Tuning a minibinder against an Arsenophonus phage transcriptional regulator

The target is a phage transcriptional regulator from Arsenophonus, or possibly one domain of it: MIQPRKYRTTFRHLKAGMSVLHNEEMLKIVKLRKREMTEKGLMYHFDVIGGNGILIGESGTRIYTPKNC

The starting design is an 83-residue minibinder: GEGGGEDEEEIREVVDVLFRQAETAPELFEQYARVFLAFASKKSRRAKRRARRRIREYLERGGARNPRVRREFYRILRALESS

The predicted pose of the binder on its target:
Amino acid sequence: MIQPRKYRTTFRHLKAGMSVLHNEEMLKIVKLRKREMTEKGLMYHFDVIGGNGILIGESGTRIYTPKNC
Amino acid sequence: GEGGGEDEEEIREVVDVLFRQAETAPELFEQYARVFLAFASKKSRRAKRRARRRIREYLERGGARNPRVRREFYRILRALESS
């Protein structure tokens, strides 16, 4: 299986409507539920379509998005 | 972290959340203030200085009307200056 082209971004830049590849699953961002303050910075909580319905990660954590085509 | 500009962007982002928490959950603000200080203590002197400036501006513009919250912000400013 040839991997599709991917672009790297971070959780802080994710917006509703974007698709992300996370743990080999394609997820679609529905909305930002909250930004939780922690000693390591902000923890972003998204409601998503796919997986178990949620996507959580640190503000600066890298995540891949497929190319928009 | 690594990379100087990321510290400043990150701390600005966290400070914005701190302001929101001050407005929406003042009864829990002491906890948020402690978490913020733990986060900020690990950041560069420049990032801390920028955070202090933003907090002072927020207070000068009438932010943190709850007296307990306002006192916590002054405590934060003092802690960031000494670190």

The site centers on the target's strand residues Arg35 to Thr38, Leu42 and Tyr44, and the loop from Glu39 to Gly41. Its Met37 and Leu42 offer a hydrophobic patch, while Arg12, Tyr44 and Ser59 offer polar partners. The binder meets them with its first two helices.

Every structure and effect on binding here comes from a prediction, so treat each as a presumably reasonable guess that has not been measured. Each mutant is built on, and compared with, the best design so far, called the parent sequence.

Q: What does E13D/R20L/F39M do?

A: Predicted affinity is about the same, so the parent sequence stays. In helix 1, the binder's Glu13 makes a salt bridge to the target's Arg12 and hydrogen bonds to its Tyr44 and Ser59, all lost with the shorter Asp. In helix 2, Met39 covers less of the target's loop than Phe39 did. Leu20 removes a positive charge near the target's Arg35, which might offset those losses.

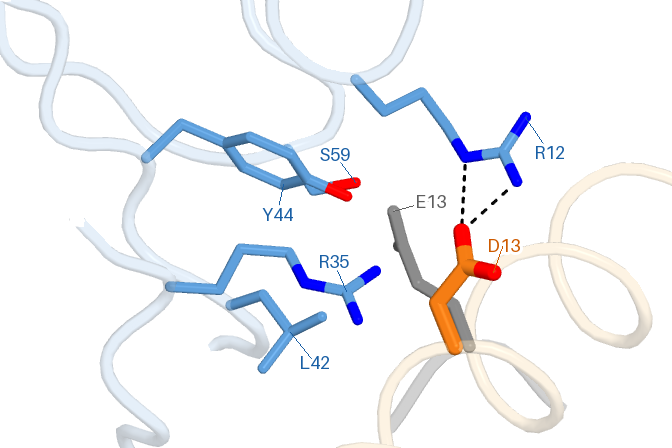
E13D, with the old side chain in gray, the new one in orange, and the target's Arg12, Arg35, Leu42, Tyr44 and Ser59 in blue. In every panel, a dashed line is a polar contact in that particular model; the text goes by what most predictions agree on, which may be fewer bonds.

Q: What about E13M alone?

A: Computed binding goes down, and the mutant has no reliable placement on the target. Methionine has roughly the reach of glutamate but lacks its carboxylate, which suggests that length alone cannot satisfy this polar corner.

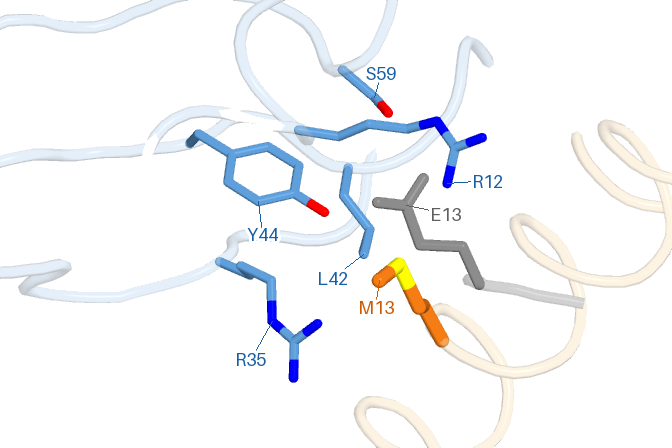
E13M beside the target's Arg12, Leu42, Tyr44 and Ser59.

Q: How does E9T/E13G fare?

A: Predicted affinity is far lower, with no clear binding pose. The binder's Glu9 only grazed the target's Arg12 and His13, so Gly13 is the likelier cause: it removes a well-connected side chain and may loosen helix 1.

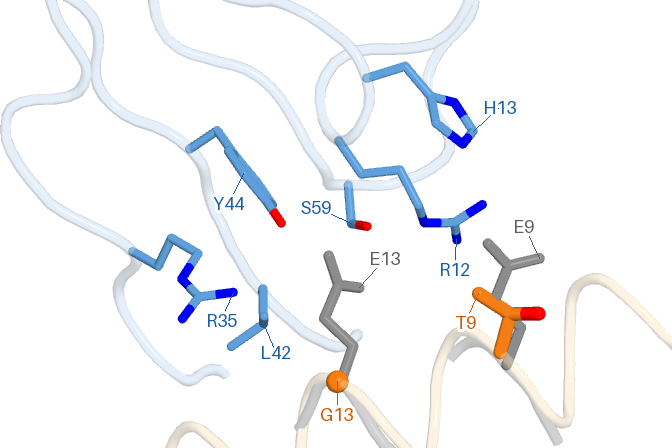
E9T/E13G laid onto the parent sequence's pose, near the target's Arg12, His13, Tyr44 and Ser59.

Q: What happens with E9D/E13W/F39S?

A: Computed binding drops sharply, and the complex is too uncertain to read contacts from. On the binder, Asp9 keeps its charge, Trp13 puts a bulky ring in place of the carboxylate, and Ser39 gives up the ring that lay against the target's loop. Either of the latter two could hurt.

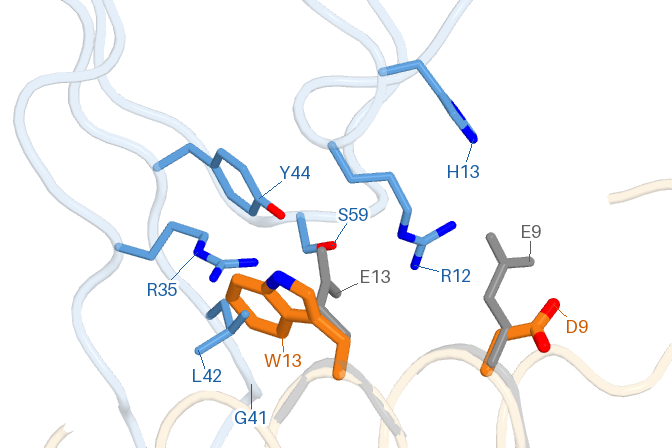
E9D and E13W superimposed on the parent sequence's pose, with the target's Arg12, His13, Leu42 and Tyr44.

Q: And E6D/R20W/F39Q?

A: This mutant has lower predicted affinity and no dependable pose. Shortening the binder's Glu6 may strain its salt bridge to the target's Arg12, and a polar Gln39 may fit the target's loop less well than an aromatic ring.

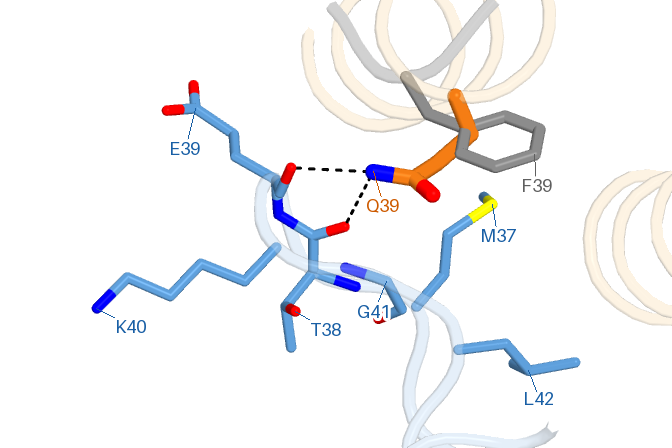
F39Q against the target's Met37 through Leu42.

Q: What does R20W do by itself?

A: Computed binding is essentially unchanged, and the change is not kept. The binder's Arg20 sits near the like-charged Arg35 of the target; tryptophan ends that pairing but finds no lasting contact. The repulsion therefore seems to cost little, and the previous loss probably involves E6D or F39Q.

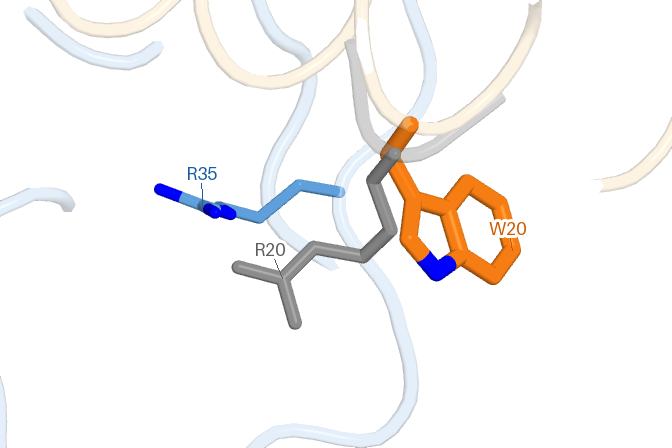
R20W near the target's Arg35.

Q: What comes of E10W/E13V/A38K?

A: Predicted affinity is much lower, and the binder cannot be placed with confidence. Its Glu13 is gone again, replaced by a branched residue that suits helices poorly. Trp10 adds bulk where there was only light contact, and Lys38 replaces a small side chain resting on the target's Glu39. Any attraction between those opposite charges is apparently not enough.

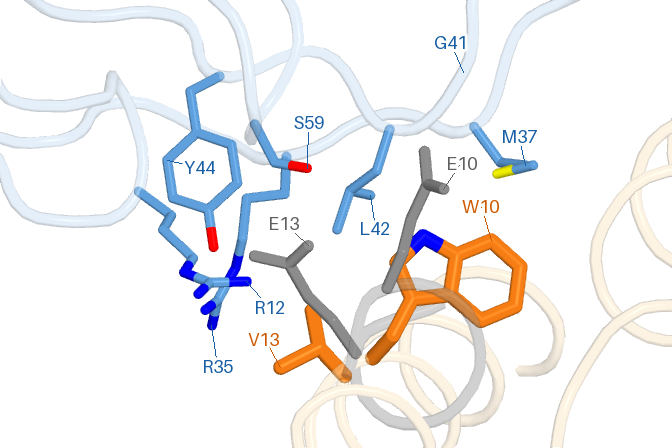
E10W and E13V with the target's Arg12, Gly41, Leu42, Tyr44 and Ser59.

Q: How does V17F turn out?

A: Computed binding goes up, and this mutant becomes the parent sequence. The binder's Val17, in helix 1, touched the target's Met37 and Leu42. Phenylalanine keeps both and also reaches Arg35, probably covering the hydrophobic patch more fully. Elsewhere, the binder's Glu10 gains a salt bridge to the target's Arg12, and the binder's Tyr32 settles against Met37.

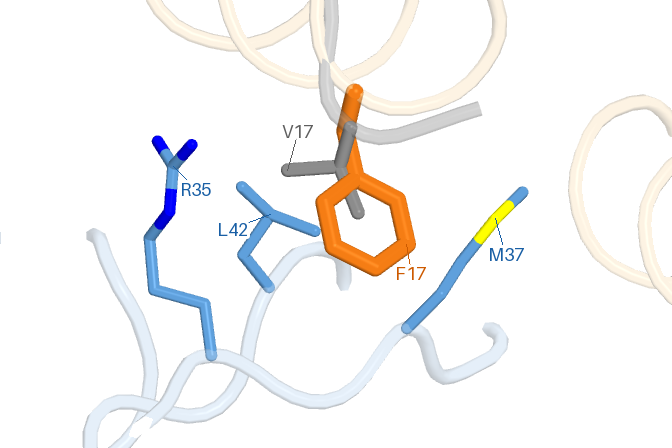
V17F with the target's Arg35, Met37 and Leu42.

Q: What is the effect of E13M/V14W/V35N?

A: Computed binding goes down steeply, leaving no trustworthy pose. E13M was already harmful alone, and tryptophan may be too large where the binder's Val14 nestles against the target's Met37 and Leu42. The effect of V35N, in helix 2, cannot be separated out.

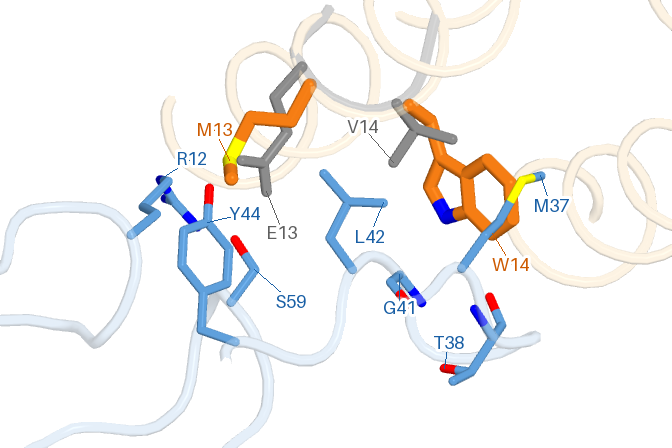
E13M and V14W overlaid on the parent sequence's pose, with the target's Arg12, Met37, Leu42 and Tyr44.

Q: What about Y32E?

A: Predicted affinity holds about level, and the parent sequence stays. In helix 2, Glu32 only brushes the target's Met37, where tyrosine rested on it, and the binder's Glu10 loses its salt bridge. Neither contact seems essential, which suggests that V17F helped mainly through its own ring.

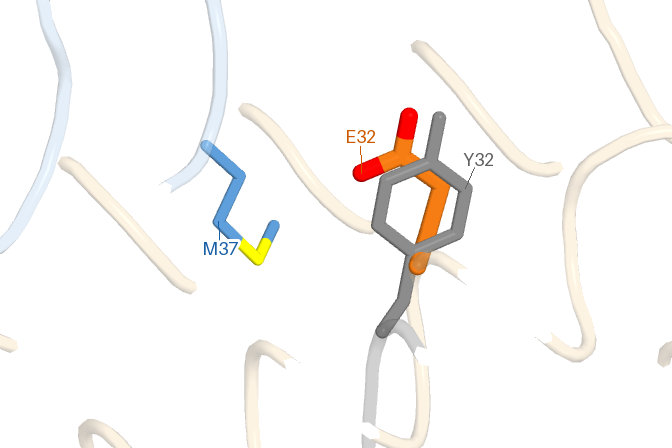
Y32E next to the target's Met37.

Q: Where does E6S/V14I/V35A land?

A: Its predicted affinity is lower. The binder's salt bridges from positions 6 and 10 to the target's Arg12 disappear. Ile14 adds contact with the target's Gly41, but the binder's Leu18 leaves the target's Met37. Ala35 meets the same target residues as valine, Met37 to Glu39, with less surface. Lost charge pairing and thinner packing could both contribute.

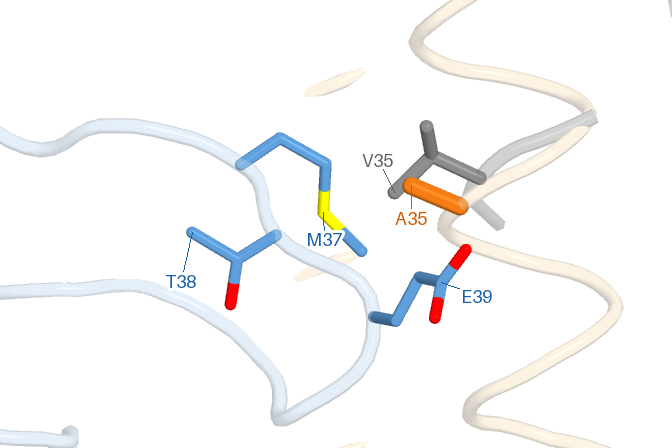
V35A against the target's Met37, Thr38 and Glu39.

Q: What does Y32E/V35N/A38V do?

A: Predicted affinity is higher, and all three helix 2 changes are carried forward. Asn35 keeps valine's contacts and adds a hydrogen bond to the backbone of the target's Met37. Glu32 and Val38 lie against the target's Met37 and Glu39, respectively. The binder's Phe39 gains contact with Met37 as Leu18 loses it, and trades packing on the target's Glu39 for a hydrogen bond between their backbones. An amide suits an exposed strand backbone, so Asn35 is a plausible contributor, though it is not tested alone.

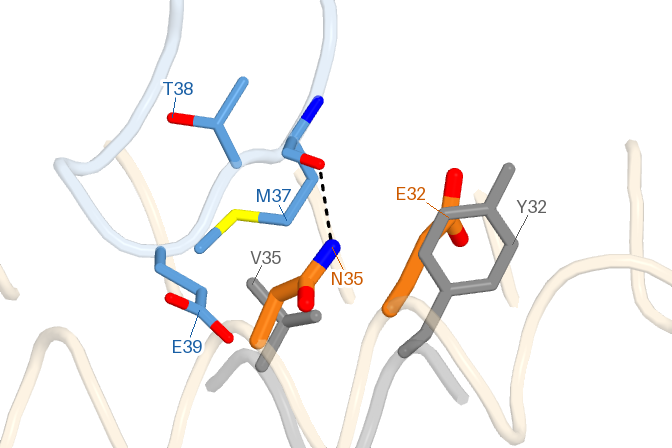
V35N and Y32E alongside the target's Met37, Thr38 and Glu39.

Q: How does G1S/E10N/F39W fare?

A: Computed binding rises, giving a new parent sequence. The binder's Trp39 covers the target's Met37, Lys40 and Gly41, as phenylalanine did, although the backbone hydrogen bond goes. Asn10 hydrogen bonds to the target's Glu58, and the binder's Glu13 gains salt bridges to the target's Arg12 and Arg35. Ser1, in a loop, makes no regular contact. The broader ring, the polar network or both may explain the gain.

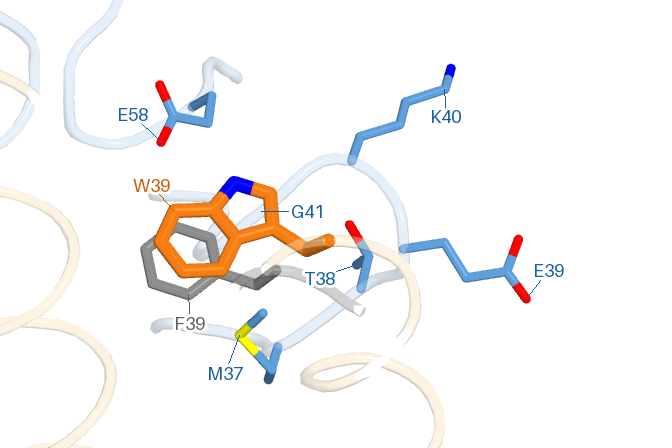
F39W with the target's Met37 through Gly41 and Glu58.

Q: What happens with F19M/K42R/Y74E?

A: Computed binding hardly moves, and the changes are left behind. The binder's Arg42 and Glu32 gain hydrogen bonds to the target's backbone at Glu39 and Met37, respectively. Binder positions 19, in helix 1, and 74, in helix 4, have no consistent target contact before or after. The contacts do not explain why the new bonds bring no gain.

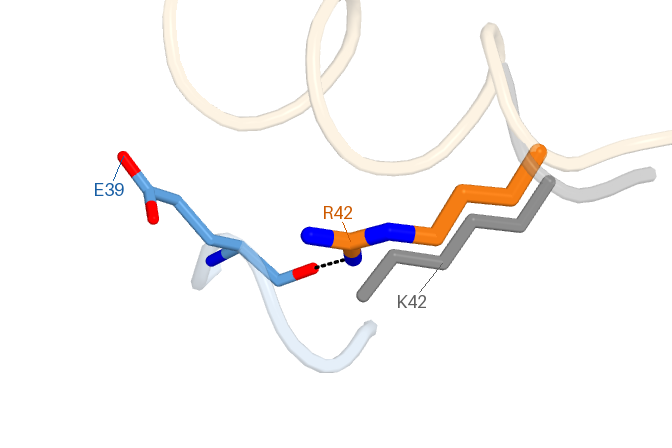
K42R near the target's Glu39.

Q: And I11M/K42R?

A: This pair gives higher predicted affinity and joins the parent sequence. The binder's Met11 has no stable target contact, and Arg42 only skims the target's Glu39 and Lys40. Elsewhere on the binder, Asn10 switches its hydrogen bond from the target's Glu58 to Arg12, Glu32 bonds to the backbone of the target's Met37, and Trp39 leaves the target's Lys40. The benefit may be indirect, perhaps a shift in how the helices sit.

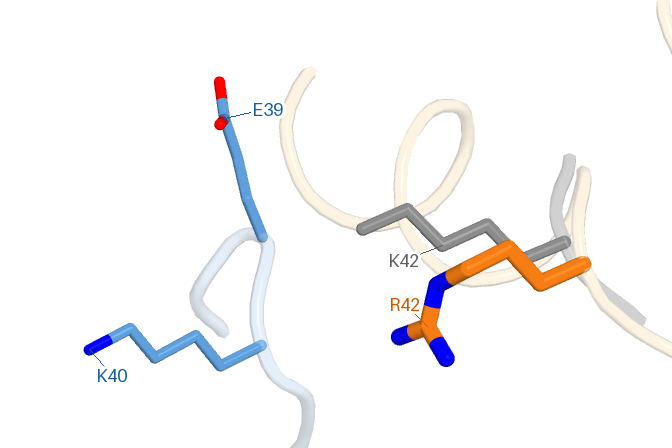
K42R near the target's Glu39 and Lys40.

Q: What comes of N35A/W39F?

A: Computed binding goes down. The binder's Ala35 cannot make asparagine's hydrogen bond to the backbone of the target's Met37, and Glu32 loses its bond there too. Phe39 touches more of the target's loop than tryptophan and regains its backbone bond, yet this does not compensate. The bonds to Met37 or the larger ring probably matter more.

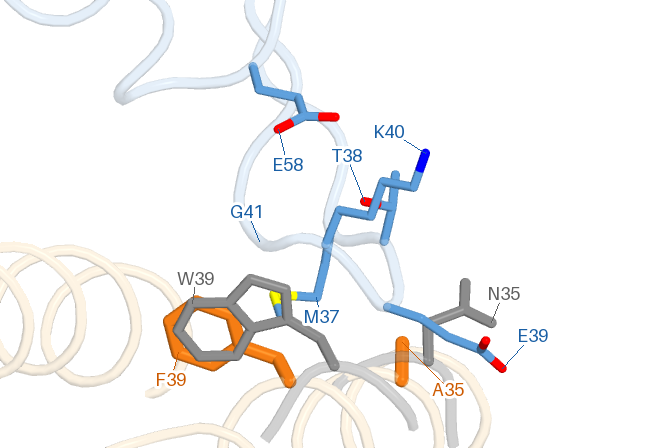
N35A/W39F with the target's Met37 through Gly41 and Glu58.

Q: How does E2L/E9L/R42H turn out?

A: Predicted affinity is little changed, so the parent sequence stands. The binder's Leu9 replaces a salt bridge to the target's Arg12 with packing against it, perhaps an even trade. His42 gives up only a faint touch on the target's loop, and binder position 2 stays out of the interface.

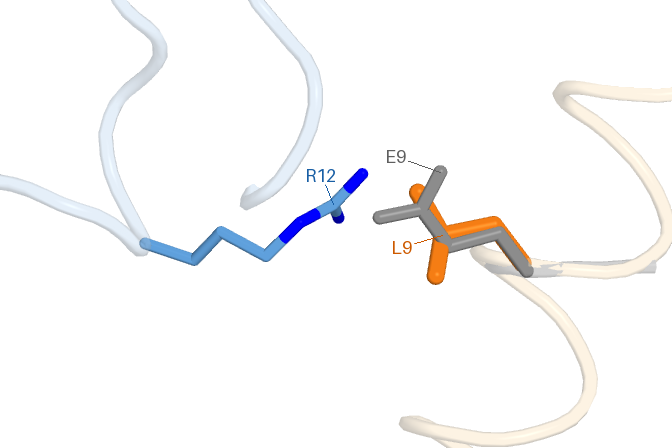
E9L beside the target's Arg12.

The best design overall carries G1S/E10N/I11M/V17F/Y32E/V35N/A38V/F39W/K42R, with a confidently modelled interface and far higher predicted affinity than the start.

Its sequence is: SEGGGEDEENMREVVDFLFRQAETAPELFEQEARNFLVWASRKSRRAKRRARRRIREYLERGGARNPRVRREFYRILRALESS

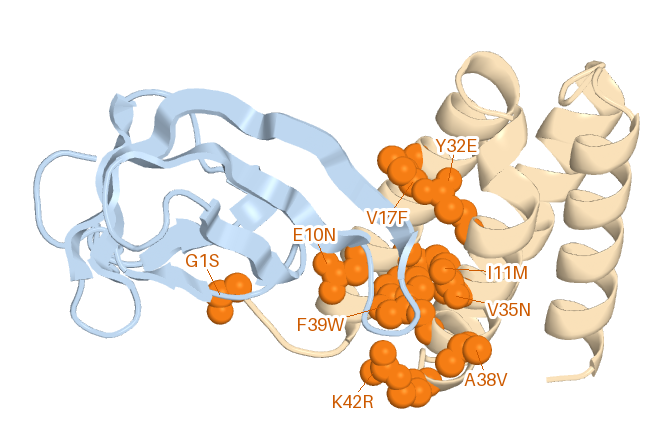
The final complex, with the target in pale blue, the binder in pale orange, and side chains that differ from the start as orange spheres.

So what does this target want? In the binder's helix 1, the predictions favor Glu13, whose carboxylate reaches the target's Arg12, Arg35, Tyr44 and Ser59. They also favor hydrophobic cover for the target's Met37 and Leu42, from a compact Val14 and an aromatic Phe17, the only change that raises computed binding when tested alone. In helix 2, they favor Asn35 and Glu32 bonding to the target's backbone at Met37, with Val38 and a large aromatic at 39 against the adjoining loop, although these gains come in combinations.

Binder positions 9, 20 and 42 appear more tolerant. The main thing to avoid is an uncharged residue at 13: every mutant with one has lower predicted affinity, while the mutant with Asp holds level. Alanine at 35, larger residues at 14, replacements for Glu6, and Ser or Gln at 39 also look unfavorable in the predictions, though each appears only alongside other changes.